Target: PTS glucose transporter subunit IIA, from Actinomycetes.

Target sequence: MTVRVTAPLAGRVAPLSTVPDSVFAEQMLGSGVAIEPAAGRLDVVAPIPGSIAKLHPHAFVVVGDDGAGVLVHLGIDTVELGGTAFEVHAAEGDAVAAGDTVVTMDADVVRERGLPAVCPVVLMESEPDGTAEHAAGEVRPGDPLFTWDG

Starting minibinder: MSKEELKELLYVVYRKEFEMKLGEFPDEEIERMLEKHMKKIEKKLEEGIDEETKEKIIKVLEKYPEARERVIKYFEEQQ

Folding the sequences together gives this model.
């Protein structure tokens, strides 16, 4: 079974290894990519269909019908913002389709606070380098981002 | 500080780092991923920890200055 993960926000794809956080850069939570977000306020959408298992202003996890969980983490150390820069539009337990808006992120506010705005998108518990078909360059919400052959 | 105290210190730090990413809560997934990570560190401590791993650990500790100082001293004493 191949899980197909789509871009949850607009931006430029970067390798996880470039993220300035060792947990993500060393793939401790799983394999995937990062997205350096576009400027301004961005809709952040579900990257796969499923249910929202975890939801915080700065991060959420969607679990698909096959049990695969995708973490979308908005910026680095952004839990410290206490919800500033983010507006939540969903709740834990919600069923979502890929492309449904979950959070709005103001990437400019994150950068003004001196935090990295880059957003890891990770297939949770996947092996290091266990994802494939990584997008490159610019993506928009819903574009193919990567795959996982769990 | 002893090897056991180092492992306990790193457990606390990595748990906090994982919880910052995934949310505050007891969680089977966080515990599973943290245990896997700590087993890798423990194995390296038993086999002789390499410079690359030391650097990565010290980098995570940049936000924890008292812990960082203790860990740097530990690594210096093992050399």
């Amino acid at each position: 079974m191949t899980v197909r993960v789509t871009a949850p926000l607009a931006g430029r794809v970067a390798p996880l290894s470039t993220v300035p956080d060792s947990v993500f850069a060393e793939q401790m939570l799983g394999s995937g990519v990062a997205i350096e977000p576009a400027a301004g306020r961005l809709d952040v959408v579900a990257p796969i269909p499923g249910s929202i298992a975890k939801l915080h202003p700065h991060a959420f996890v969607v679990v698909g019908d096959d049990g695969a969980g995708v973490l979308v983490h908005l910026g680095i150390d952004t839990v410290e913002l206490g919800g500033t820069a983010f507006e939540v539009h969903a709740a834990e337990g919600d069923a979502v389709a890929a492309g449904d808006t979950v959070v709005t992120m103001d990437a400019d506010v994150v950068r003004e606070r001196g935090l990295p705005a880059v957003c890891p998108v990770v297939l949770m518990e996947s092996e290091p380098d266990g994802t494939a078909e990584h997008a490159a360059g610019e993506v928009r919400p819903g574009d193919p981002l990567f795959t996982w052959d769990g | 500080m002893s090897k056991e105290e180092l492992k306990e210190l790193l457990y606390v730090v990595y748990r906090k780092e994982f919880e910052m990413k995934l949310g505050e809560f007891p969680d089977e997934e966080i515990e599973r991923m943290l245990e896997k990570h700590m087993k890798k560190i423990e194995k390296k401590l038993e086999e002789g920890i390499d410079e690359e791993t030391k650097e990565k650990i010290i980098k995570v500790l940049e936000k924890y200055p008292e812990a960082r100082e203790r860990v740097i001293k530990y690594f210096e004493e093992q050399q």

All structures and binding changes described here are computed predictions, not measurements.

## Variant 1

Claim: the E17->M, L22->Y variant is predicted to bind better than the starting design, our first reference. Agree or disagree?

Result: Disagree; predicted binding is far worse, and no reliable complex emerges. Binder L22 sits against target L29, L71 and M124, where tyrosine may be too bulky, though either edit could be responsible.

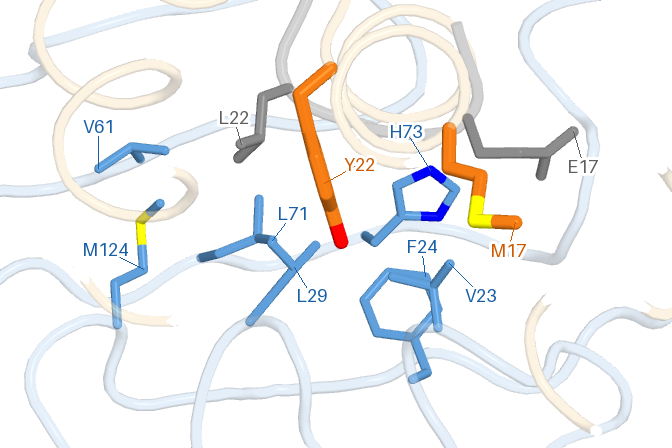
L22->Y and E17->M, with old side chains gray, new ones orange, and target residues including V23, L29 and L71 blue. Only one of the repeated predictions is pictured each time, with dashes for its possible hydrogen bonds; the text goes by what most predictions agree on, which may be fewer bonds.

## Variant 2

Is F25->R with D27->A a predicted gain, a loss, or neutral?

Result: Neutral, so the reference stays. The binder loop gives up its packing and salt bridge with target K54. New backbone hydrogen bonds to that lysine from binder R25 and L22, plus a salt bridge from binder E29, may compensate.

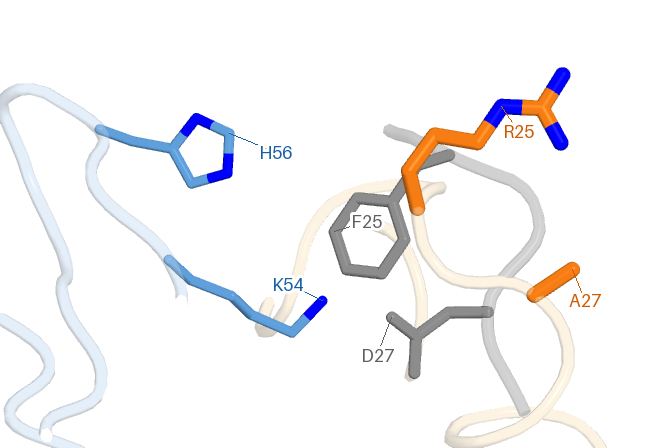
F25->R and D27->A beside target K54 and H56.

## Variant 3

Do Y14->H and E29->M make a better or a worse predicted binder?

Result: A better one in the model, and this becomes the reference. Binder H14 keeps tyrosine's contact with target M28. Binder M29 replaces a negative charge near target E125 with packing against target M124 and E125. Relieving that repulsion plausibly helps, although neither edit is tested alone.

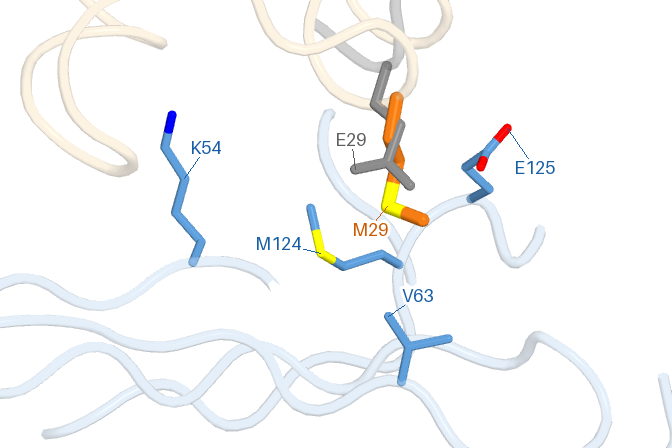
E29->M beside target M124 and E125.

## Variant 4

Do K21->E and K36->Q damage predicted binding?

Result: They do; modelled binding suffers greatly. Binder K21 forms a salt bridge with target D21, whereas glutamate faces like charges at target D21 and D77. Binder Q36 also forfeits a salt bridge to target E127. New hydrogen bonds to target H73 apparently cannot compensate.

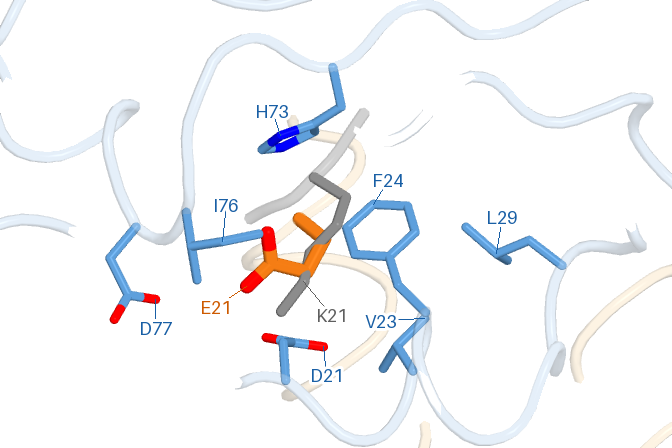
K21->E among target D21, F24, H73 and D77.

## Variant 5

Can M20->E with K56->E be regarded as beneficial for predicted binding?

Result: No, the pair is predicted to be detrimental. Binder E20 still touches target V79 but lies near the acidic D77 and E80. Binder E56 turns a salt bridge with target E26 into a pairing of like charges. Both edits probably add repulsion.

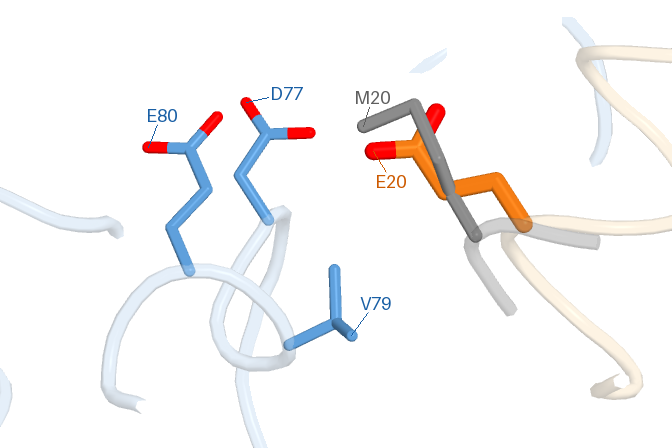
M20->E near target D77, V79 and E80.

## Variant 6

Does E17->D with K40->E improve predicted binding, or is it a liability?

Result: It is a large predicted liability. Binder D17 remains near the like-charged target D21, and binder position 40 has no steady contact before or after. The harm may be indirect: binder M20 loses target H58 and V79, and binder K21 loses target H73.

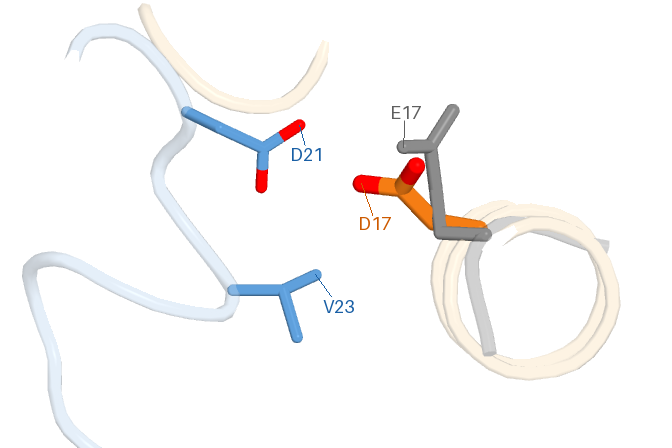
E17->D beside target D21 and V23.

## Variant 7

Claim: the H14->F, E17->P variant is predicted to bind better than the reference. Agree or disagree?

Result: Disagree; it is predicted to bind far worse, with no dependable placement. Proline may disrupt the first helix, which carries much of the interface. The effect of phenylalanine, at a position facing target M28, cannot be separated out.

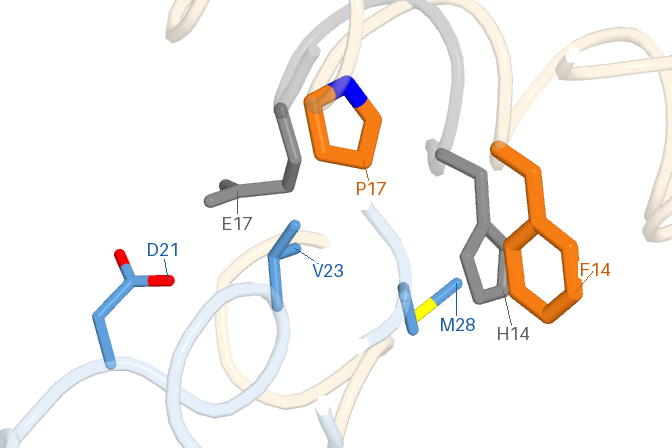
E17->P and H14->F near target D21, V23 and M28.

## Variant 8

How would you label H14->L with K21->W: predicted gain, loss, or neutral?

Result: A large predicted loss. Binder L14 still meets target M28. Tryptophan keeps lysine's contacts with target V23, F24, L29 and H73 but cannot form the salt bridge to target D21, suggesting that packing alone is insufficient here.

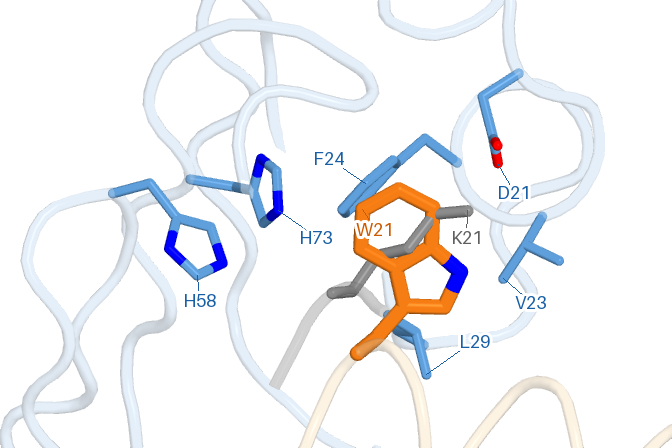
K21->W among target D21, F24, L29 and H73.

## Variant 9

Would you expect E17->R and L22->M to give a better or a worse binder?

Result: A far worse predicted binder, without a trustworthy bound structure. Arginine could in principle pair with target D21, and methionine stays hydrophobic. Leucine's branched shape may matter, but there are no new contacts to explain the result.

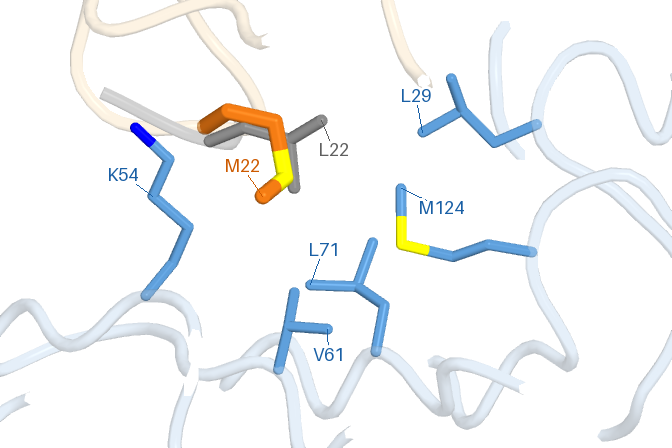
L22->M near target L29, L71 and M124.

## Variant 10

Is predicted binding damaged by M33->T and H37->M?

Result: It is; computed binding suffers. Binder M33 reaches target L29, M124 and E125, while the shorter threonine reaches only L29. Binder M37 keeps histidine's contact with target M28, so reduced packing at position 33 is a plausible contributor.

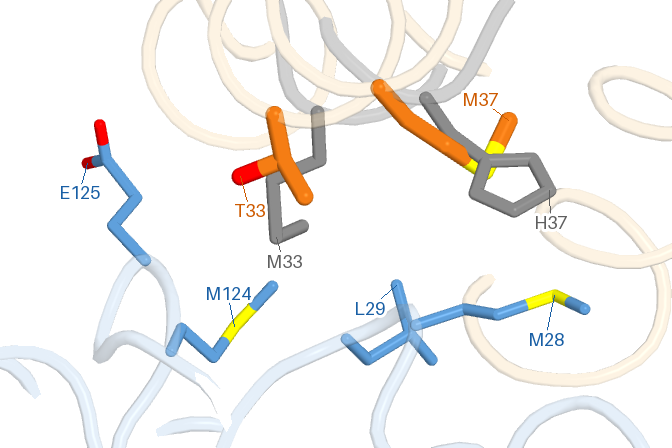
M33->T and H37->M beside target M28, L29, M124 and E125.

## Variant 11

Are V60->Q and K63->Y beneficial for modelled engagement of the target?

Result: No, they are predicted to be highly detrimental. Binder Q60 meets target M28 more fully than valine does, but binder Y63 abandons the salt bridge to target D77. That loss, along with binder M20 leaving target H58 and V79, may outweigh the added packing.

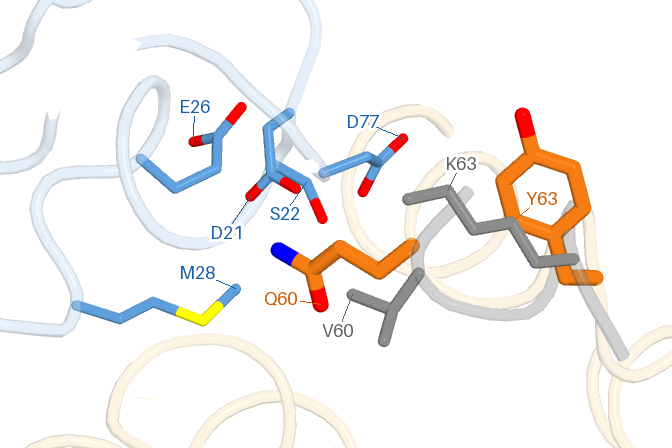
V60->Q and K63->Y near target S22, M28 and D77.

## Variant 12

Do I30->E and H37->V improve predicted binding, or are they a liability?

Result: They improve predicted binding, and both join the reference. Binder I30 only grazes target K54, whereas E30 forms a salt bridge with it, and binder D27 switches from bridging that lysine to resting against it. Binder V37 preserves the contact with target M28 using a small hydrophobic side chain. Either edit, or both, may supply the gain.

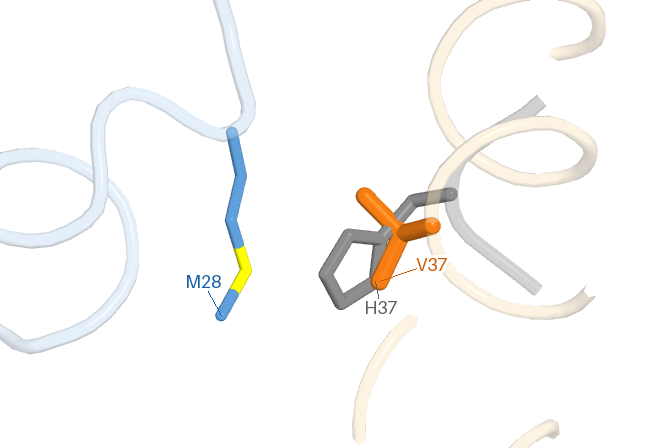
H37->V beside target M28.

## Variant 13

Claim: the M20->E, M38->D variant is a better predicted binder than the reference. Agree or disagree?

Result: Disagree; modelled binding is far worse. Binder E20 keeps its contacts with target H58 and V79 but again brings negative charge near target D77. Binder position 38 has no lasting target contact, though aspartate might destabilize its helix.

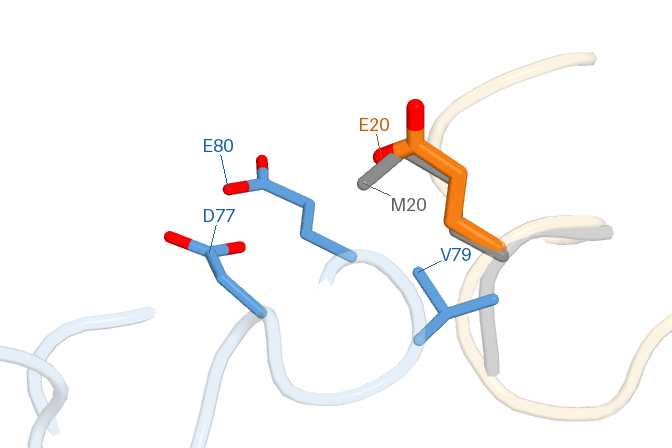
M20->E beside target D77, V79 and E80.

## Variant 14

Predicted gain, loss, or neutral: which describes L22->W with K40->V?

Result: A large predicted loss, with no convincing complex. Binder K40 only brushes target P128, while binder L22 combines hydrophobic packing with backbone hydrogen bonds to target K54 and H56. Tryptophan may be too large for that arrangement.

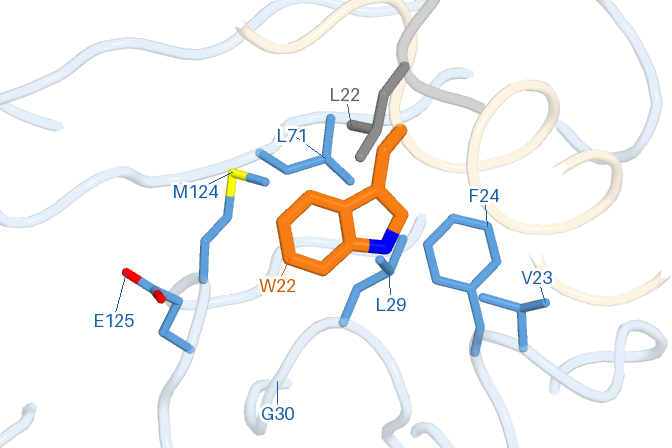
L22->W, laid onto the reference's pose, near target F24, L29, L71 and M124.

## Variant 15

Do L22->Y and K56->L turn the reference into a better or a worse predicted binder?

Result: A far worse one in the model, and its placement is uncertain. Leucine cannot keep binder K56's salt bridge with target E26. Every variant replacing binder L22 lacks a reliable complex, suggesting a strict shape preference, although each carries a second edit.

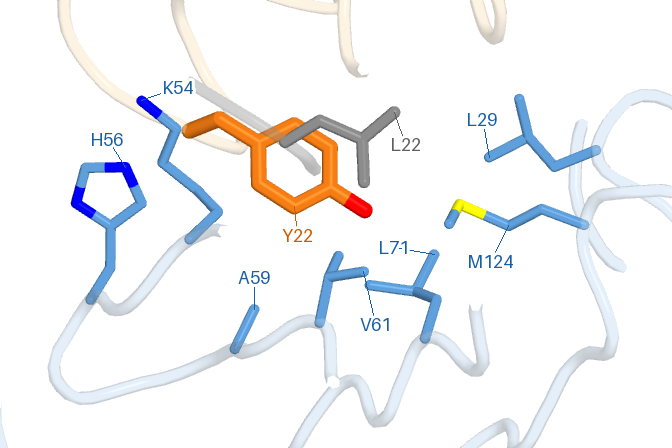
L22->Y among target L29, H56, L71 and M124.

## Variant 16

Do K21->R and K44->F harm predicted binding?

Result: They do; predicted binding suffers severely. Arginine keeps the salt bridge to target D21 and the same packing partners, and binder position 44 makes no steady contact, so the direct contacts do not explain this. Binder M20 loses target H58 and V79, perhaps because the larger arginine shifts the helix.

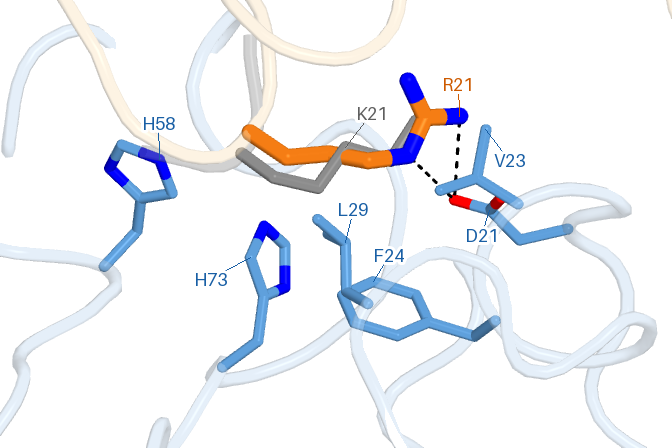
K21->R among target D21, F24, H58 and H73.

## Variant 17

Can E17->G with M33->Q be considered beneficial for predicted binding?

Result: No, it is strongly detrimental in the model. Glycine removes the like charge near target D21 but may loosen the first helix. Binder Q33 gains hydrogen bonds to the backbone of target M28 and E125 while losing the hydrophobic contact with target L29.

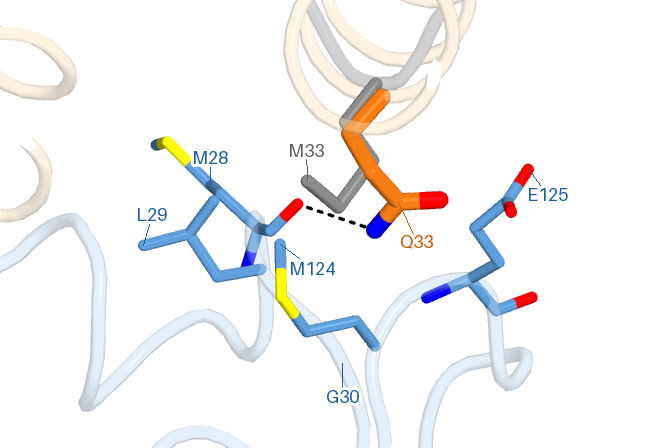
M33->Q beside target M28, L29 and E125.

## What this target wants

The best design is variant 12, which carries Y14->H, E29->M, I30->E and H37->V and is predicted to bind far better than the start.

Final sequence: MSKEELKELLYVVHRKEFEMKLGEFPDEMEERMLEKVMKKIEKKLEEGIDEETKEKIIKVLEKYPEARERVIKYFEEQQ

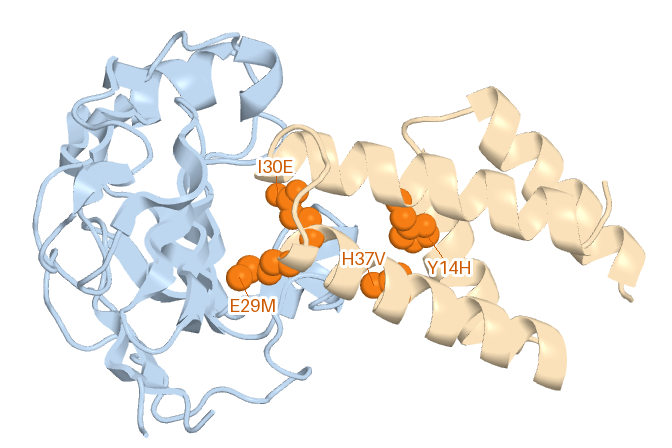
The final complex, with the target pale blue, the binder pale orange, and side chains that differ from the start as orange spheres.

The predictions favor a hydrophobic center on the binder's first helix: F18 against target V23, M28 and L29, M20 against target V79, and L22 against target L29, L71 and M124. Lysine appears to suit binder position 21, packing with its stem and pairing its charge with target D21. On the second helix, they favor methionines at 29 and 33, together covering target L29, M124 and E125. Binder H14 and V37 both meet target M28.

Around this center, the favored design matches charges. Binder R32, K36, K56 and K63 pair with target E125, E127, E26 and D77 respectively, and binder E30 pairs with target K54.

The predictions disfavor acidic residues at binder positions 20, 21 and 56, polar residues at 33, and even conservative replacements of K21 or L22. Every variant replacing binder E17 also fares far worse, so a nearby like charge is not always worth removing. Because all edits come in pairs, these single-position preferences remain inferences.